A binder for this site on the bacterial transcription regulator PadR N-terminal domain-containing protein faces two kinds of chemistry at once. Tyrosines, methionines, a proline and a phenylalanine form a largely nonpolar surface, interrupted by glycines that leave backbone exposed. Beside it lie arginines and a lysine, whose positive charges are costly to remove from water. The structures and binding effects described here are all computed predictions, not measurements.

Target sequence: MDASIDKLLPLSEATYYILLALNEPAHGYAIMQQVEAISEGAVKIGPGTMYGAFANLEKQGLIVMVREAERRKVYTMTEMGRHVLLAQLRRLRLMVRVGEASAPFLAKY

Starting binder sequence: MVDKVFSEAAKILKEKEGLDVDFSDDDPEQADDEIEKYALKSAKDMKKDLASALKKAKSPEHAEDLAEFFLNTFTDDVEGAIKKENQ

The predicted pose of the binder on its target:
């Protein structure tokens, strides 16, 4: 719908899981653990990569720091971040639908 | 700056958890218990990651913020391992 959202897509796999982990407010270590858990080990991100991702996502307006306590920055997903995440899901649903229609054996796996 | 982060982490972990580890010199394979071994291995990996990330820092403020992020992330990781061991 929004042309500015289209410029932010597609999300990298790492960014996709980071946004999912930020559905509730969290700090860096908690996000790193959640990303690995919800991706079932497929995505592991180090603190350096996480730091760069946070800086970029904050600059893009997709996440925001909601508090800082005991030298820890706690982030949450913004309304724009939710819209971008939903747009990414729509793209993924299309990929699944087209893939299954084009190669029926894929639907069994 | 890497050395300062991990010496500060050692201080925090000693005060908060009683963990007495020197991350500058200790060999993970010489550690007496599993928590010390875990912390030394984690520190070794995070030192490399921090050193690499600091090369890309655009300002002294960026470097300080990155160092603080690593300090908190590393100490949280080790504290989490201690908590898990105590369950």

The 87-residue minibinder meets the target mainly through its third helix, with a smaller contribution from its second. Each design is made from the running best and compared with it.

## Design 1: H62→D/G80→A

Both substitutions lie in the binder's third helix, where H62 rests against target Y51 and G80 has no steady partner. Their predicted effect is much stronger binding, and the pair becomes the running best. D62 hydrogen-bonds to Y51, while binder D65 stops doing so, and A80 touches target Y29. Alanine may also steady the helix, but the two contributions cannot be separated here.

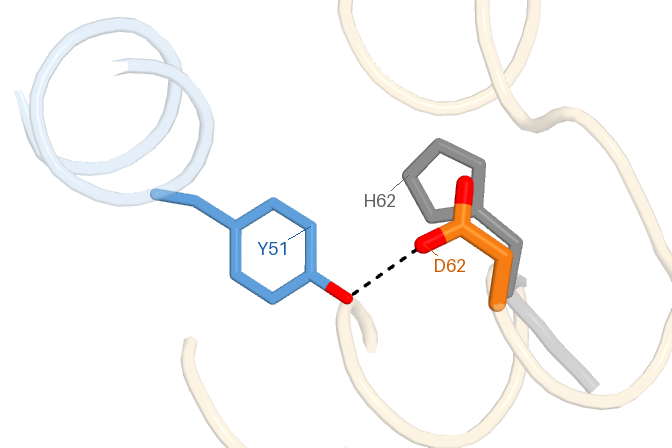
H62→D beside target Y51, with the old side chain gray, the new one orange and target residues blue. Here and below, any dashes link polar atoms that lie close in one sampled model; the text counts only contacts that most of the models share.

## Design 2: D77→M

Binder D77, in the third helix, lies against target Y29 and hydrogen-bonds to it. Methionine here probably makes no real difference to predicted affinity, and it is not kept. M77 still touches the tyrosine, as binder T73 now does, so packing may offset the missing hydrogen bond.

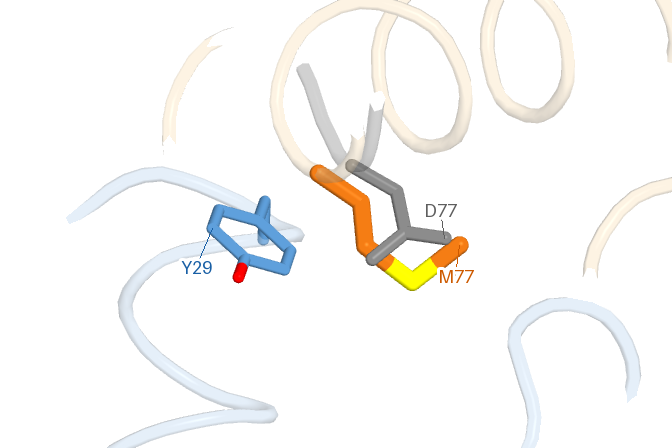
D77→M beside target Y29.

## Design 3: D49→I

From the binder's second helix, D49 hydrogen-bonds to the backbone of target G48. Where isoleucine replaces it, predicted affinity falls steeply, so aspartate stays. The variant cannot be placed reliably on the target. A hydrocarbon side chain cannot accept a hydrogen bond and may leave that backbone without a partner.

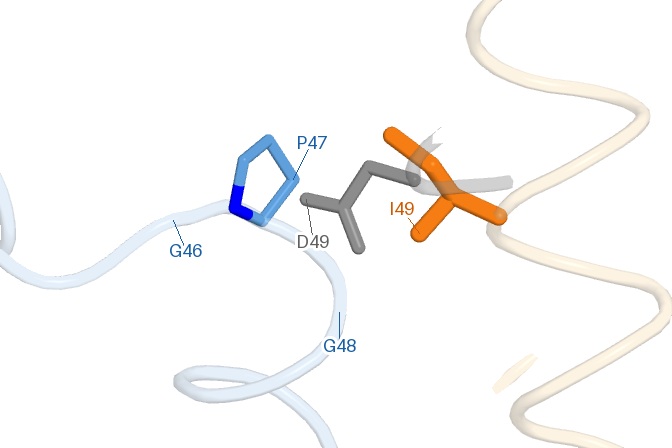
D49→I with target G46, P47 and G48.

## Design 4: D76→F

Binder D76, in the third helix, touches target Y29 and forms a salt bridge with target R72. With phenylalanine here, the binder is expected to bind much less strongly, and the running best stands. The ring reaches target H27, Y29 and R72, but the salt bridge is gone and binder A80 loses touch with Y29. The added nonpolar surface apparently cannot repay those losses.

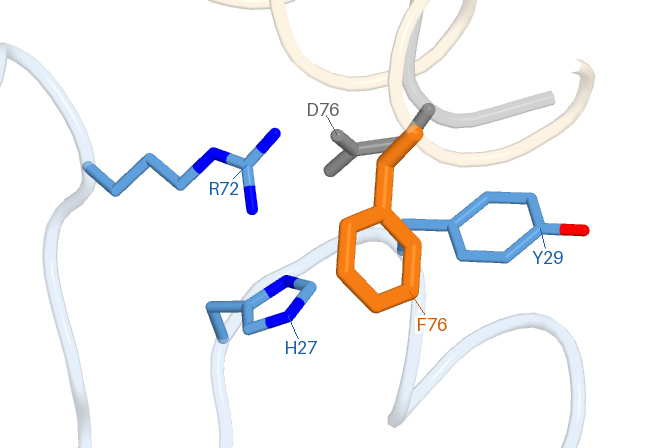
D76→F with target H27, Y29 and R72.

## Design 5: N72→V

Midway along the third helix, binder N72 hydrogen-bonds to the backbone of target R71 and touches target R72. The sequence containing valine is predicted to bind more tightly and becomes the running best.

V72 lies against both arginines. Elsewhere, binder E8 gains a salt bridge to R71, binder D65 regains its hydrogen bond to target Y51, and binder E68 no longer sits close to the like-charged target E68. Valine may suit the hydrocarbon stems of the arginines, although these indirect changes could also account for the gain.

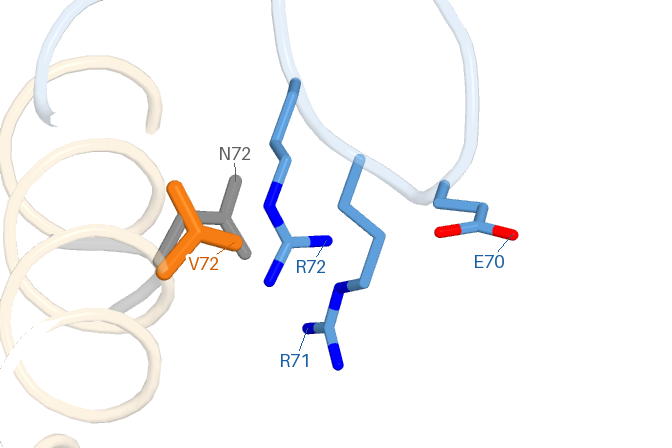
N72→V with target E70, R71 and R72.

## Design 6: D49→P/L71→I

Binder D49 touches target P47 and bonds to the backbone of G48, while L71, in the third helix, only grazes target R71. In the model, the paired substitutions severely impair recognition, and neither is kept. No dependable binding arrangement emerges. Proline removes the carboxylate and may distort the second helix, which would fit the isoleucine result at position 49, but L71→I is not tested alone.

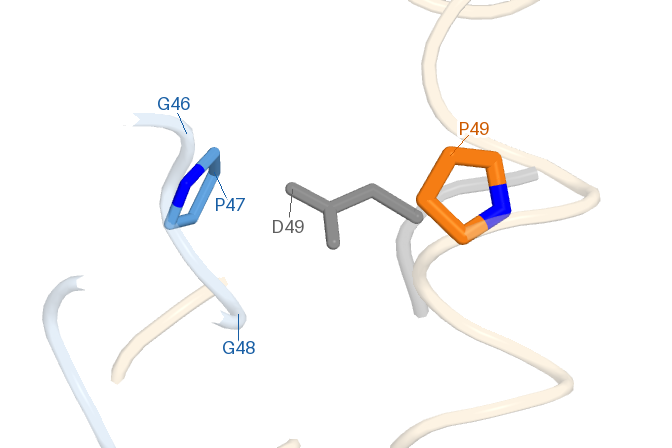
D49→P laid onto the earlier design's pose, with target G46, P47 and G48.

## Design 7: D65→K/D77→M

In the third helix, binder D65 touches and hydrogen-bonds to target Y51 and pairs with target K73, while D77 bonds to target Y29. The expected effect of replacing both is weaker binding, so both aspartates stay. K65 and M77 still touch their tyrosines but make none of those polar interactions. Since D77→M alone is neutral in an earlier background, suspicion falls on the positive charge placed near K73.

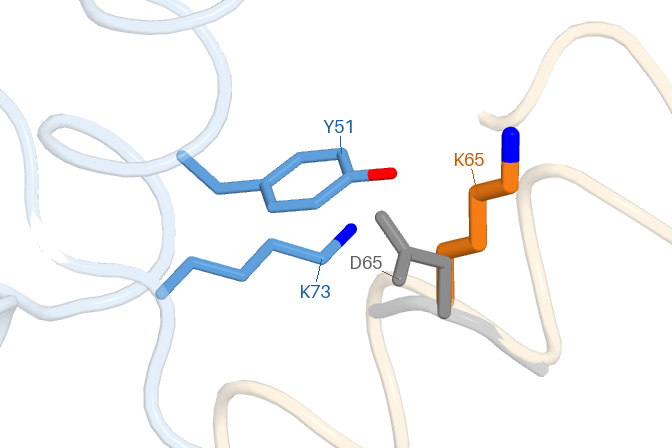
D65→K with target Y51 and K73.

## Design 8: F69→N/V72→A

Binder F69 projects from the third helix among target G28, P47, M50, Y51 and F54, and V72 meets target R71 and R72. The computed verdict on this pair is a large loss of affinity, and it is set aside. The variant's position on the target is uncertain. Swapping a ring for a small polar amide probably leaves the nonpolar patch poorly filled, and alanine may give up further packing.

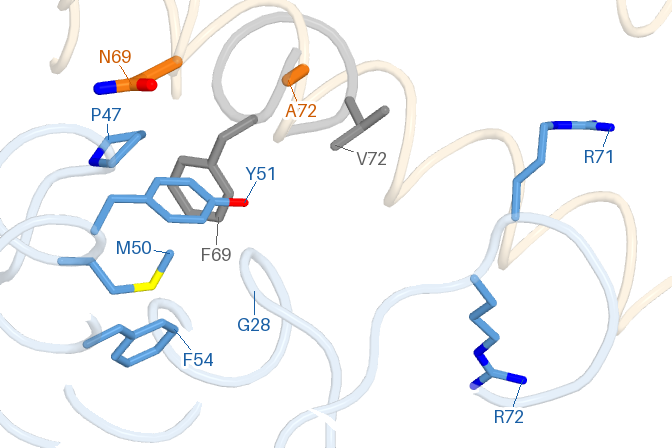
F69→N/V72→A with target G28, P47, M50, Y51, F54, R71 and R72.

## Design 9: T73→W

One turn beyond F69, binder T73 touches target Y29, M32 and P47. Where tryptophan takes its place, predicted affinity climbs, giving a new running best.

W73 keeps those partners and adds target G28, I45, G46 and M50. The broad indole probably covers surface that threonine cannot reach, with the glycines allowing a close approach. The gain comes even though binder M46 leaves target P47 and binder D49 loses its bond to target G48, suggesting less reliance on the second helix.

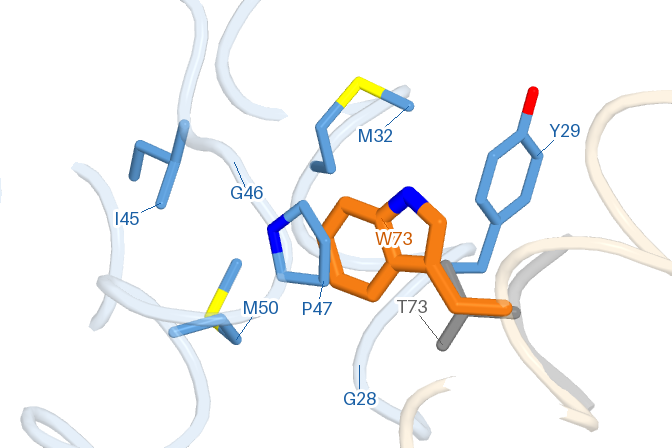
T73→W with target G28, Y29, M32, I45, G46, P47 and M50.

## Design 10: E29→D

Binder E29 sits in a loop and has no lasting contact with the target. With aspartate there, the binder is expected to bind about as strongly, and the running best is unchanged. D29 also finds no partner, so the substitution merely shortens an acidic side chain away from the interface.

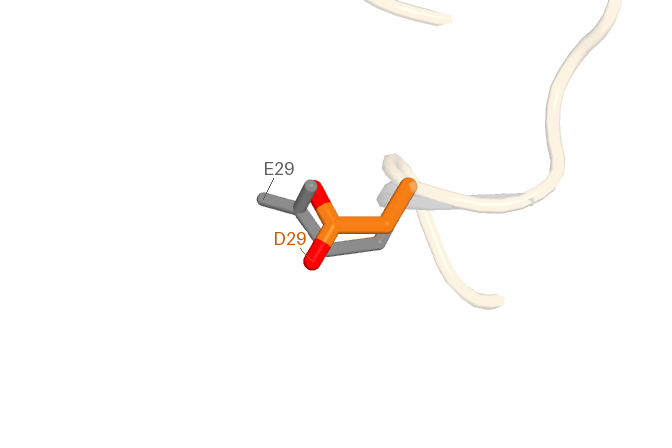
E29→D, with no target residue near enough to be drawn.

## Design 11: D62→E

Binder D62 hydrogen-bonds to target Y51. The sequence containing the longer glutamate binds with roughly unchanged tightness in the model and is not carried forward. E62 rests against the tyrosine without the hydrogen bond, suggesting that this bond is worth little or is easily replaced.

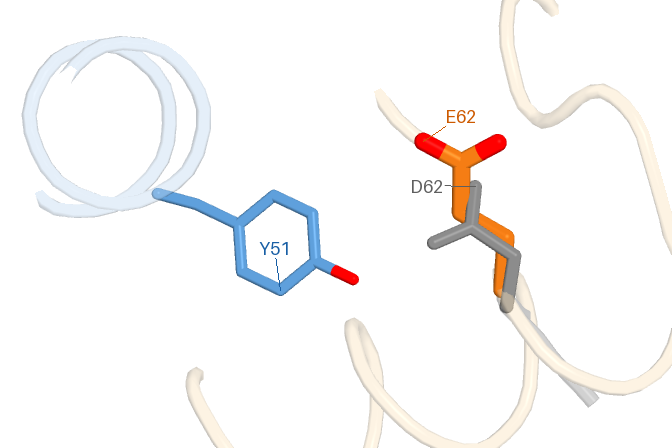
D62→E beside target Y51.

## Design 12: D20→E/D65→S

Binder D20 is a loop residue with no steady target partner, whereas D65 engages target Y51 and K73. According to the model, these substitutions probably leave recognition intact, and neither is adopted. E20 remains out of contact. S65 keeps the packing and hydrogen bond with Y51 but lacks the salt bridge. That bridge thus seems dispensable, and lysine's apparent cost here may reflect repulsion or the lost hydrogen bond.

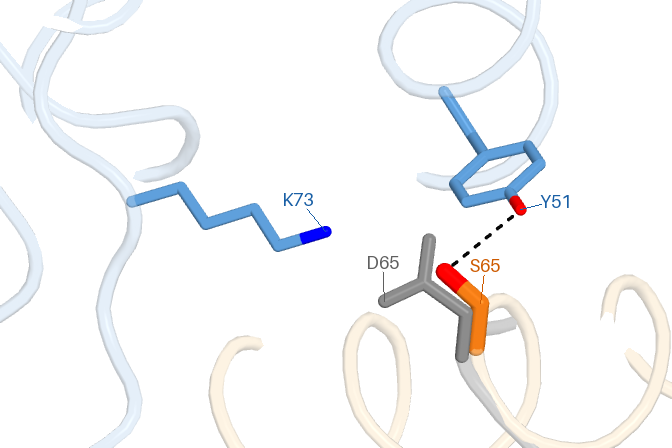
D65→S with target Y51 and K73.

## Design 13: F69→I

The ring of binder F69 contacts target G28, P47, M50, Y51 and F54. The computed effect of isoleucine here is far weaker binding, so phenylalanine stays. I69 reaches only Y51. Hydrophobicity alone appears insufficient, since a shorter, branched side chain does not span the patch as the flat ring does.

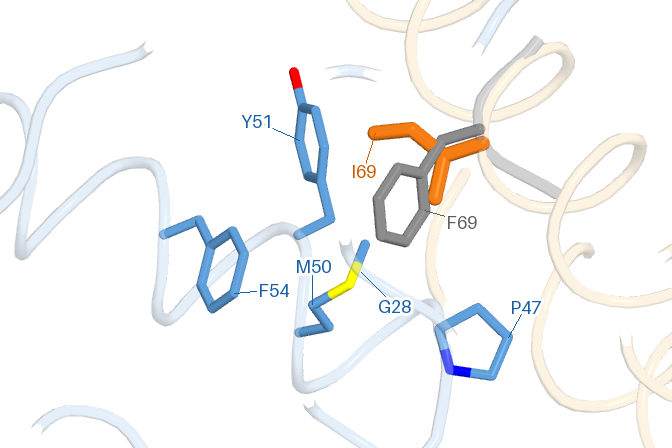
F69→I with target G28, P47, M50, Y51 and F54.

## Design 14: I12→Y/D62→I

Binder I12, in the first helix, brushes target R71, and D62 bonds to target Y51. The prediction for this pair is no real difference in affinity, and the running best stands. Y12 makes no steady contact and I62 only skims Y51. Aspartate again looks unnecessary, hinting that the gain from H62→D/G80→A owes more to adding alanine or removing histidine.

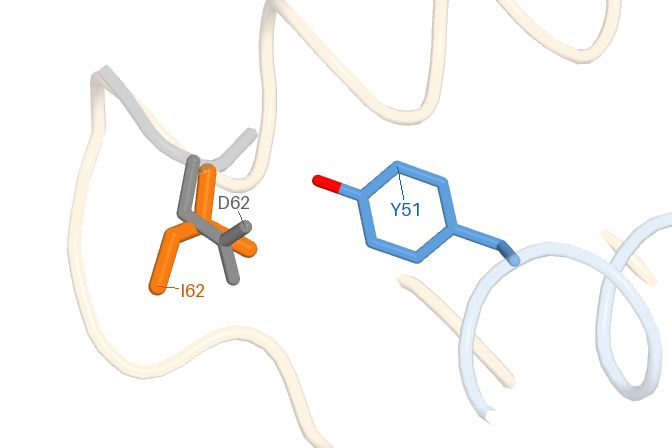
D62→I beside target Y51.

## Design 15: W73→D

Binder W73 covers the target surface around Y29, M32, P47 and M50. Where aspartate replaces it, modelled affinity drops sharply, and tryptophan is retained. No reliable complex is predicted. The small carboxylate presumably forfeits the ring's packing and brings a charge to a surface that offers little in exchange for lost water.

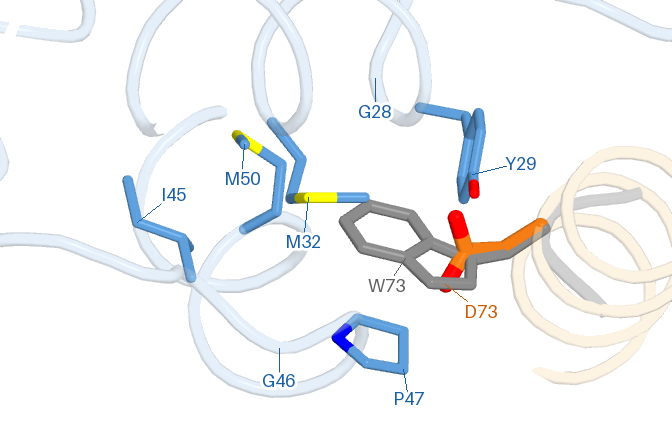
W73→D laid onto the earlier design's pose, with target G28, Y29, M32, I45, G46, P47 and M50.

## Design 16: L66→V

Binder L66, in the third helix, leans on target Y51. With valine in its place, the binder is predicted to bind about as strongly, and leucine stays. V66 still reaches the tyrosine, so a smaller aliphatic group seems sufficient for this contact.

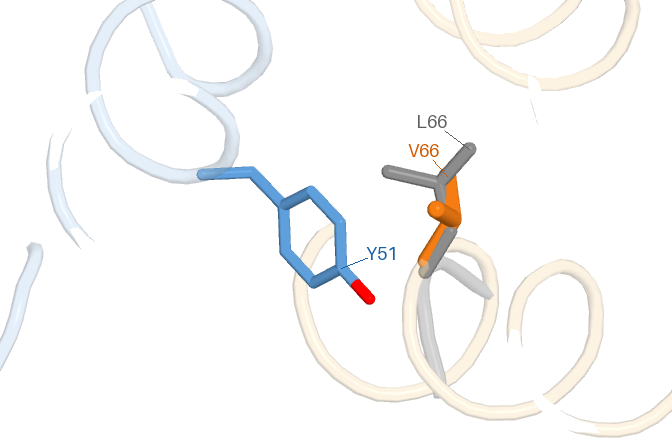
L66→V beside target Y51.

## Design 17: L66→Y/F69→L

Binder L66 and F69 both touch target Y51, and F69 also meets target G28, P47, M50 and F54. The sequence containing both substitutions is predicted to bind far more loosely and is not kept. Its placement is too uncertain to assign contacts. Loss of the ring at 69 would fit the other results there, though tyrosine at 66 might also crowd the interface.

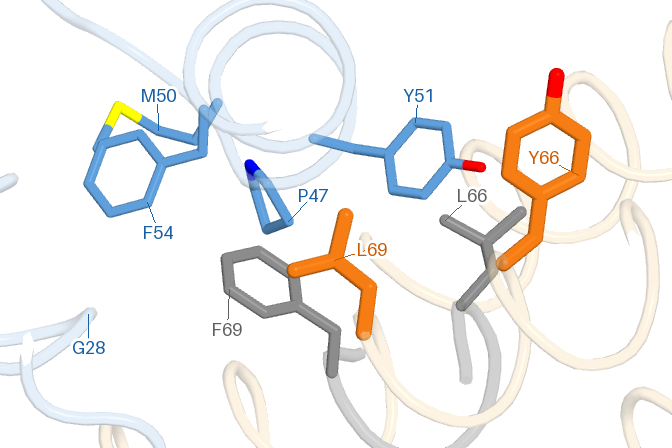
L66→Y/F69→L with target G28, P47, M50, Y51 and F54.

## What the predictions favor

The best design overall carries H62→D/N72→V/T73→W/G80→A. It is predicted to bind far better than the starting sequence, with a confidently modelled interface.

Final binder sequence: MVDKVFSEAAKILKEKEGLDVDFSDDDPEQADDEIEKYALKSAKDMKKDLASALKKAKSPEDAEDLAEFFLVWFTDDVEAAIKKENQ

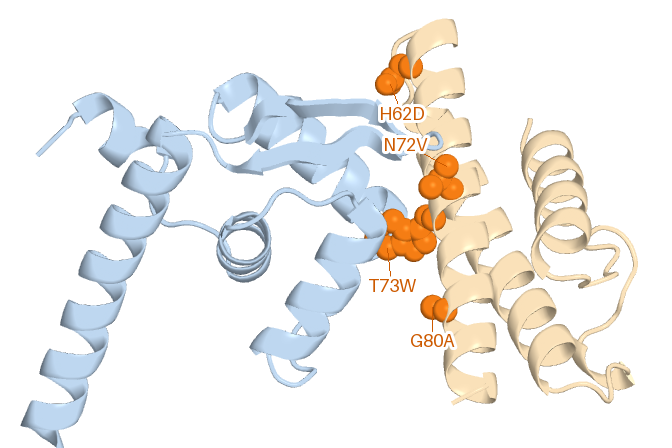
The whole final complex, with the target pale blue, the binder pale orange and the side chains that differ from the start as orange spheres.

The predictions favor a helix presenting two aromatic side chains one turn apart, F69 and W73, to the target's nonpolar surface around G28, P47 and M50. Smaller nonpolar groups flank them, with V72 against the target arginines and A80 against target Y29. Binder F70 adds packing at target P47 and G48, though alternatives there are untested.

Around this core, acidic residues suit the target's basic edge. Binder D76 is best left paired with target R72, while E8 and E68, neither of them varied, pair with target R71. Binder position 65 accepts a short hydrogen-bonding partner for target Y51, either aspartate or serine. Positions 62, 66 and 77 allow some latitude.

The predictions disfavor smaller replacements for F69, aspartate at 73, a bulky ring in place of D76 and, probably, a positive charge at 65. They also favor keeping aspartate at 49 over isoleucine or, probably, proline, at least while position 73 is threonine. Nonpolar bulk appears to help where its shape matches the target, and to hurt where it displaces a polar interaction on which the complex depends.